The starting design is a 78-residue minibinder directed at a cupin type-2 domain-containing protein.

Target sequence: MIVRRVAEVQEEEITEEGAKGVKKRVLLGPEEGVPNFVMRYFTVSPGGVTPLHSHPWEHEIYILEGKGEVFCGGEREGVEEGAAVFIPPDVLHQIRNTGKSSLQLLCLIPLR

Starting binder: GSLYDYLMYLIMYENKKFNMEEIRELMPELRKMLDETEYRLKKLEKKGMKESERYKRLAKRRKNLYRMLWKVMSGGGI

Co-folded model of the target and the binder:
């Protein structure tokens, strides 16, 4: 059994083109021996955005705190604390912080 | 294998950043190698050989394949 607390995990700034005010922590990934998916924790500052991109894997996202907007495949949906979001593989997507405070979310992506 | 060593070199040592076409080609190959490695480990476990040198080498190979897969997916970014 492995337990990691968010404060113990190294925070990384996302410098990928198009990202603004985004920080990431890999809470449970290959270094912890996970076989199927990686659990990541993101913070997005007010006015911040994740990269606008697509890739061959999905996201499963849970909003922990704050308010945002999810762009996915030409659709836009407002999200808030308690929202669960499925972003299919190969669909253009971006998440924006539309609130006045930090937007915090968990993101699961598959290894397999 | 030579393909494993080649990919280990490119991904882990060269730290090559991959475009999306390359990612789409590499991920299935790495997953196939991982499935084969896990199959071999399972066979050795059924024989009670978890402490053998062969098992240890395959376990390290599995760990490296997971690291390679993650590194290809992350592309050094999100």
């Amino acid at each position: 059994m492995i337990v990691r607390r968010v404060a113990e995990v190294q925070e990384e700034e996302i410098t990928e083109e198009g990202a603004k005010g985004v920080k990431k922590r890999v809470l449970l990934g290959p270094e912890e021996g996970v076989p199927n998916f990686v659990m990541r924790y993101f913070t997005v500052s007010p006015g911040g955005v994740t990269p606008l991109h697509s890739h061959p894997w999905e996201h499963e996202i849970y909003i922990l705190e704050g308010k945002g907007e999810v762009f996915c495949g030409g659709e836009r949906e407002g999200v808030e604390e308690g929202a669960a979001v499925f972003i299919p593989p190969d669909v253009l997507h971006q998440i924006r912080n539309t609130g006045k405070s930090s937007l915090q979310l968990l993101c699961l992506i598959p290894l397999r | 294998g030579s393909l494993y060593d080649y990919l280990m070199y490119l991904i882990m040592y060269e730290n090559k950043k991959f475009n999306m076409e390359e990612i789409r080609e590499l991920m299935p190959e790495l997953r196939k190698m991982l499935d084969e490695t896990e199959y071999r480990l399972k066979k050795l476990e059924k024989k009670g050989m978890k402490e053998s040198e062969r098992y240890k080498r395959l376990a390290k190979r599995r760990k490296n394949l997971y690291r390679m897969l993650w590194k290809v997916m992350s592309g050094g970014g999100i």

The binder's second helix lies along the target's His55, Pro56 and Trp57 and forms salt bridges with target Asp90 and Arg112. Its third helix sets Trp70 against a largely hydrophobic patch, and its tail ends with Ile78 beside target Phe42. Every structure and binding outcome here is computed, not measured. Each mutant is built on the best design so far, called the reference.

## R24K and I78T

Binder Arg24 packs on target Pro56 and pairs with Asp90, while binder Ile78 rests on target Phe42, Pro51 and His53. If tested, this mutant should come out level with the reference. Lysine keeps both of arginine's contacts, and threonine only grazes the target, suggesting the tail contributes little as yet.

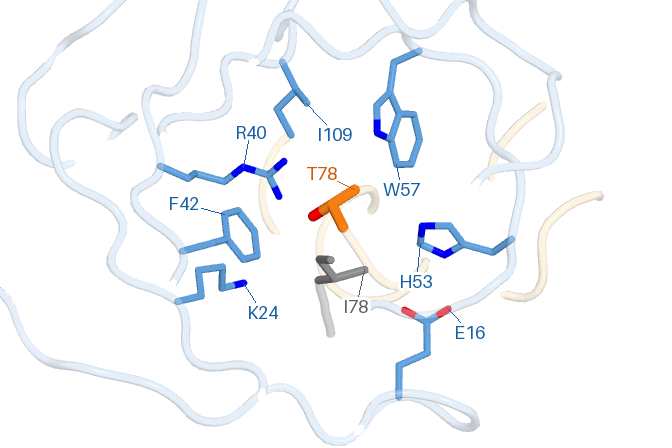
I78T near target Phe42 and His53, with the old side chain gray, the new one orange and target residues blue. The close-ups each come from a single predicted structure, whose polar contacts are dashed; some don't hold up in repeat predictions, and the text doesn't count them.

## Y66R and G77E

Binder Tyr66 packs on target Pro35, Leu111 and Arg112, with hydrogen bonds to Pro35 and Arg112; Gly77 brushes target Glu16. Against the reference, predicted binding is stronger, and both substitutions carry forward. Arg66 keeps only the Pro35 packing, and Glu77 sits near the like-charged Glu16, so the contacts do not explain the gain.

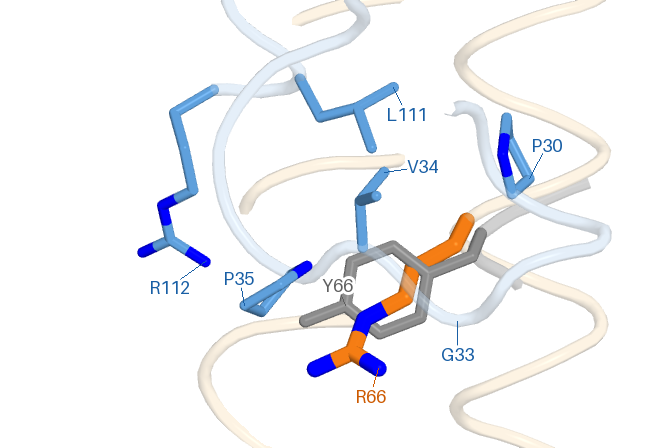
Y66R beside target Pro35, Leu111 and Arg112.

## L34F and L69K

Binder Leu34 grazes target Leu111 and Arg112, and Leu69 packs on that same leucine. With these substitutions present, the modelled hold loosens. No reliable placement emerges. Lysine may suit the hydrophobic contact poorly, though phenylalanine could also be responsible.

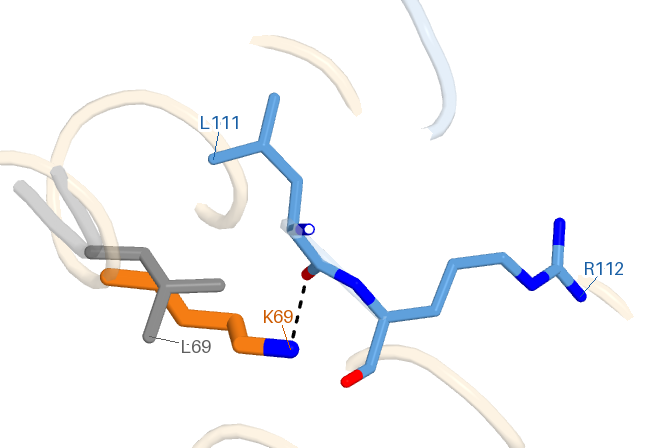
L69K near target Leu111 and Arg112.

## I23L and L34V

Binder Ile23 packs on target Trp57, while Leu34 sits at the interface's edge. This mutant is predicted to bind less tightly than the reference. Its position on the target is uncertain. Both substitutions stay hydrophobic, so side-chain shape may matter at either site.

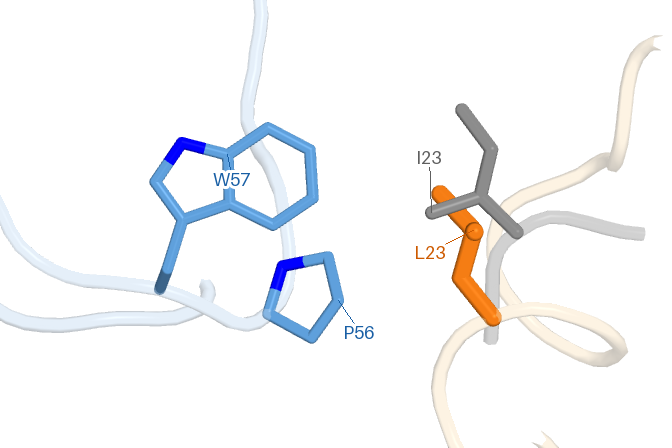
I23L beside target Pro56 and Trp57.

## E77K and I78V

Binder Glu77 lies near target Glu16; Ile78 packs on target Phe42 and His53, its backbone hydrogen-bonded to Arg40. These substitutions have no net effect on computed binding. Lys77 forms a salt bridge with Glu16, but Val78 loses isoleucine's contacts, and the effects may cancel.

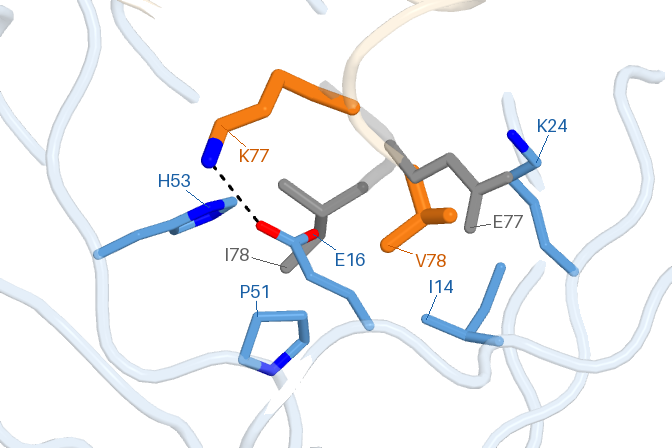
E77K and I78V near target Glu16, Lys24 and His53, with the old binder laid onto the new pose.

## R67T and E77Q

Binder Arg67 pairs with target Glu31, and Glu77 faces target Glu16. If tested, this mutant should match the reference. Thr67 gives up the salt bridge, while neutral Gln77 packs on Glu16. Either the bridge is dispensable or relief from repulsion offsets its loss.

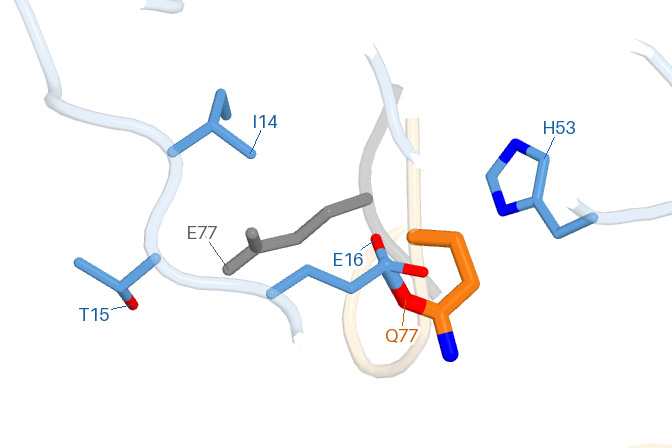
E77Q near target Ile14, Glu16 and His53.

## M27S and L69E

Binder Met27 packs on target Pro56 and Trp57, and Leu69 on target Leu111. Compared with the reference, predicted binding is far weaker. The model finds no dependable pose, plausibly because two hydrophobic contacts turn polar at once.

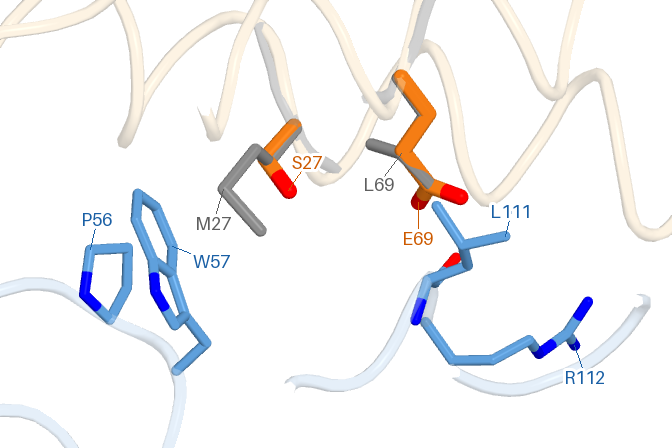
M27S and L69E near target Trp57 and Leu111, with the mutant laid onto the earlier design's pose.

## R66A and W70D

Binder Arg66 touches target Pro35, and Trp70 covers target Val26, Pro30, Val38, Arg40, Ile109 and Leu111. With both replaced, the modelled hold stays about the same. The binder shifts: both new residues pack on target Pro30, and binder Arg62 hydrogen-bonds to the target's Val34 backbone. The new pose may compensate for the lost ring, so this does not show that aspartate suits the patch.

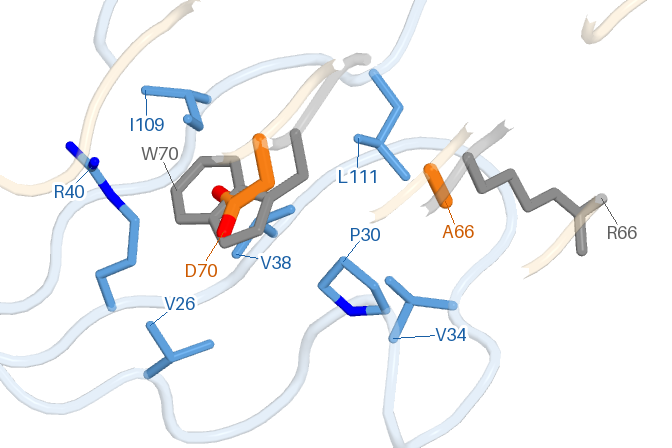
R66A and W70D near target Pro30, Val38 and Ile109.

## R24I and D35W

Binder Arg24 pairs with target Asp90, and Asp35 with target Arg112. This mutant is expected to bind less tightly than the reference. It has no trustworthy pose, and neither new side chain can form a salt bridge. Since lysine was tolerated at 24, positive charge may matter there, though D35W could account for the loss.

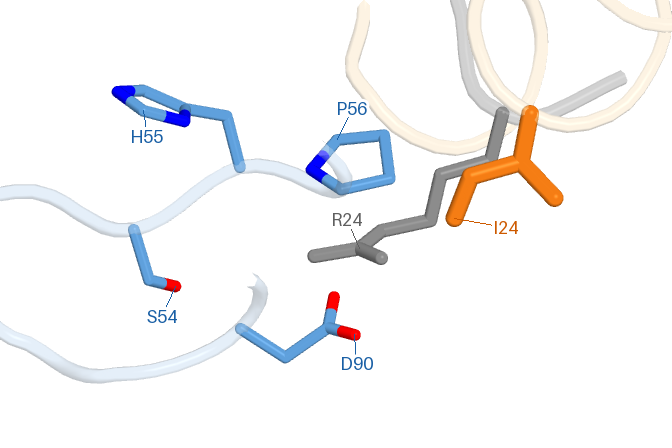
R24I beside target Pro56 and Asp90.

## E77Y and I78L

Binder Glu77 again starts near target Glu16, and Ile78 on target Phe42 and His53. The substitutions leave computed binding essentially unchanged. Both new residues only skim the target, consistent with a tail that is still loosely seated.

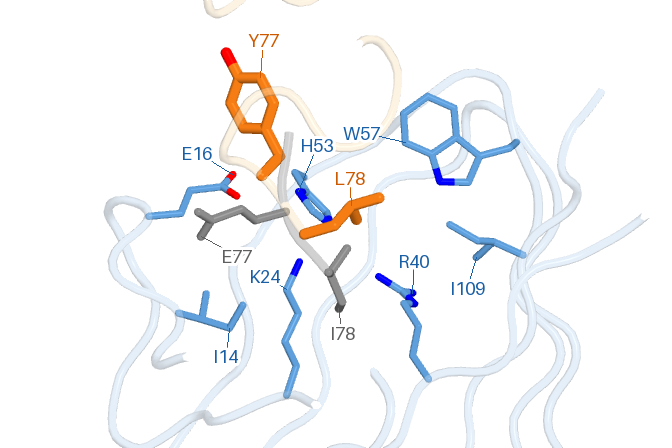
E77Y and I78L near target Glu16, Arg40 and His53.

## S74D and G76H

Binder Ser74 has no steady partner, and Gly76 just reaches target Glu16. If tested, this mutant should come out ahead, so it becomes the reference. Asp74 pairs with target Lys24, His76 packs on target Trp57, and the second helix gains hydrogen bonds to target Ser54 and Pro56. A complementary charge and an added ring probably help secure the tail, though their shares are unknown.

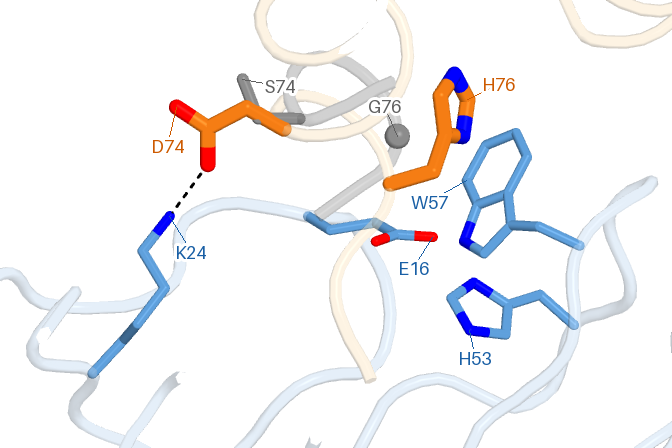
S74D and G76H near target Lys24 and Trp57.

## W70F and E77S

Binder Trp70 covers the patch around target Val38. Glu77 now packs on target Ile14, pairs with Lys24 and Arg40, and makes backbone hydrogen bonds to Glu16 and His53. Against the reference, predicted binding is stronger, and both substitutions are kept.

Phe70 touches the same residues as tryptophan. Ser77 packs on target Phe42, with backbone bonds to Glu16 and Arg40, and binder Asp74 gains a salt bridge to Arg40. The smaller residues may let Asp74 take over the basic pair.

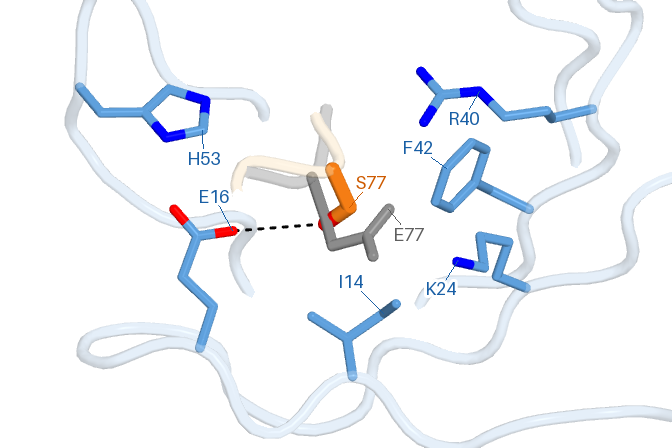
E77S near target Glu16, Lys24, Arg40 and Phe42.

## M27W and I78S

Binder Met27 rests on target Trp57. Ile78 now packs on target Phe42, Thr50 and Cys107, its backbone bonded to His53. With these substitutions present, the modelled hold loosens. Trp27 retains Trp57 and adds Pro56, but Ser78 touches only target Pro51. Vacating the tail's newly occupied pocket is a plausible cause, although tryptophan's bulk may contribute.

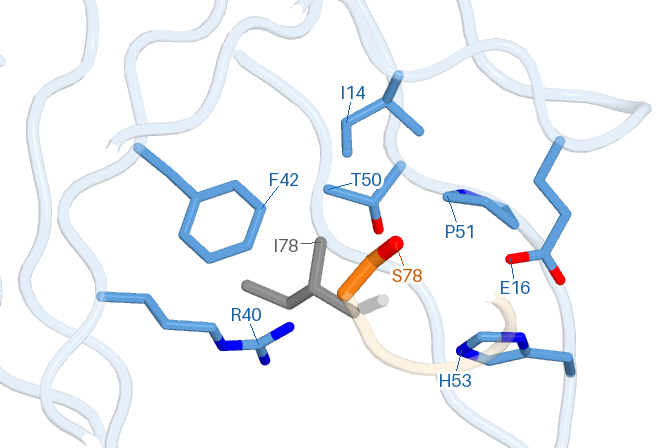
I78S near target Phe42, Thr50 and Pro51.

## M73F and I78L

Binder Met73 packs on target Trp57, Ile109 and Pro110, and Ile78 occupies the Phe42 pocket. This mutant is predicted to bind less tightly than the reference. Leu78 reaches further, to target His59, Ile95 and Leu105, but Phe73 trades Ile109 for Leu111, and binder Phe70 loses target Arg40. A rigid ring at 73 may fit poorly, though neither substitution is isolated.

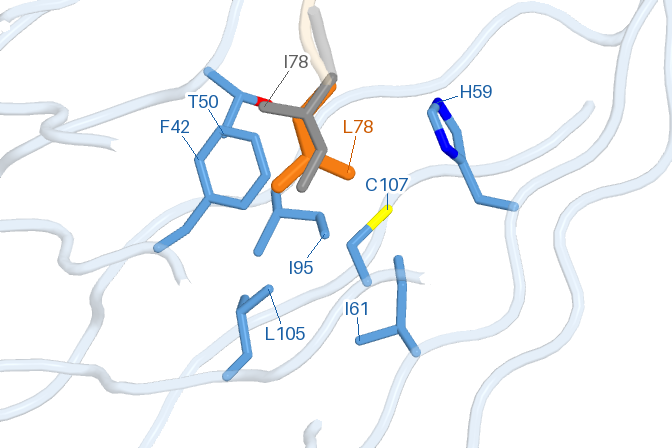
I78L among target Phe42, His59, Ile95 and Cys107.

## P28A and L30I

Neither Pro28 nor Leu30, in the binder's second helix, steadily touches the target. Substituting them enhances computed binding, and both carry forward. The new residues make no steady contact either, though binder His76 now packs on target Glu16. Alanine favors a helix more than proline does, so the benefit may be indirect.

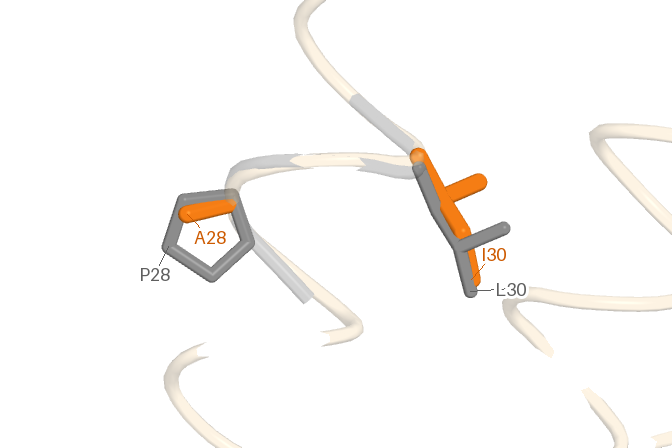
P28A and L30I, with no target residue close enough to draw.

## M73L and D74N

Binder Met73 packs on target Trp57, Ile109 and Pro110, while Asp74 pairs with target Lys24 and Arg40. If tested, this mutant should fall far behind the reference. Asn74 offers only hydrogen bonds in place of salt bridges, and Leu73, like phenylalanine before it, misses Ile109. Lost charge and lost reach probably both count.

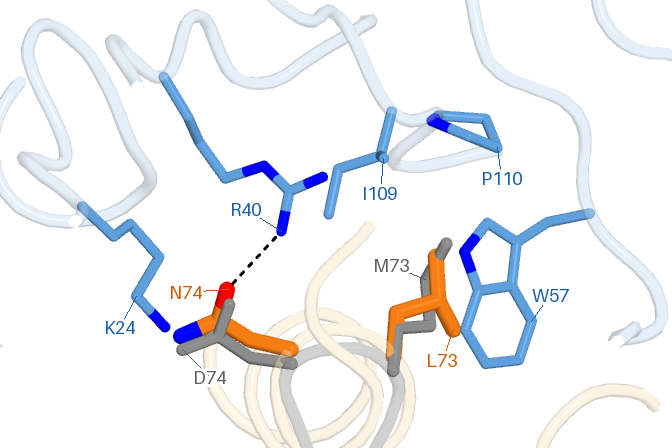
M73L and D74N near target Lys24, Arg40, Trp57 and Ile109.

## Y13E and I23A

Binder Tyr13, in the first helix, has no steady target contact; Ile23 packs on target Pro56. Relative to the reference, predicted binding is weaker. Neither new residue holds a contact. Alanine seems too short to reach Pro56, and Glu13 might disturb the binder's own fold.

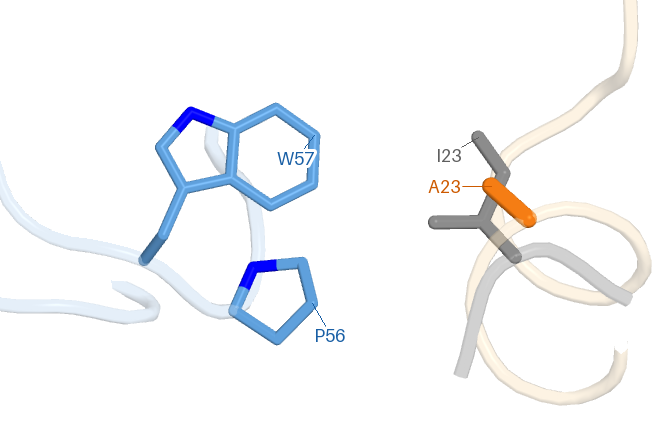
I23A near target Pro56 and Trp57.

## What the predictions favor

The best design is the P28A and L30I mutant, which also carries Y66R, W70F, S74D, G76H and G77S. It has a confidently modelled interface and is predicted to bind far better than the start.

Final binder: GSLYDYLMYLIMYENKKFNMEEIRELMAEIRKMLDETEYRLKKLEKKGMKESERYKRLAKRRKNLRRMLFKVMDGHSI

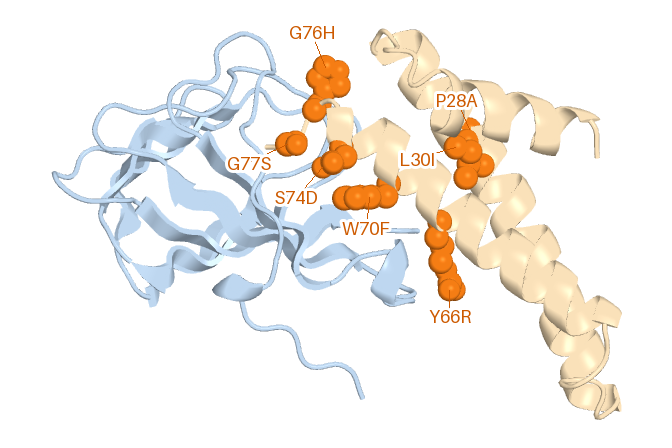
The final complex, with the target pale blue, the binder pale orange and side chains that differ from the start as orange spheres.

The predictions favor hydrophobic binder residues on the target's nonpolar surfaces: Ile23 and Met27 on Pro56 and Trp57, Leu69 on Leu111, Phe70 across Val26, Val38 and Ile109, and flexible Met73 between Trp57 and Ile109. Around these they favor complementary charges, notably Asp74 facing target Lys24 and Arg40, and arginine or lysine at 24 facing target Asp90. In the best-placed tail, His76 lies on target Trp57, small Ser77 bonds through its backbone, and Ile78 fills the Phe42 pocket.

Substitutions came in pairs, so individual lessons remain inferences. The predictions argue against charge at 69, neutralizing 74, shrinking 23, or replacing Met27, Leu34 or Met73. They also discourage a small polar residue at 78 once the tail is seated.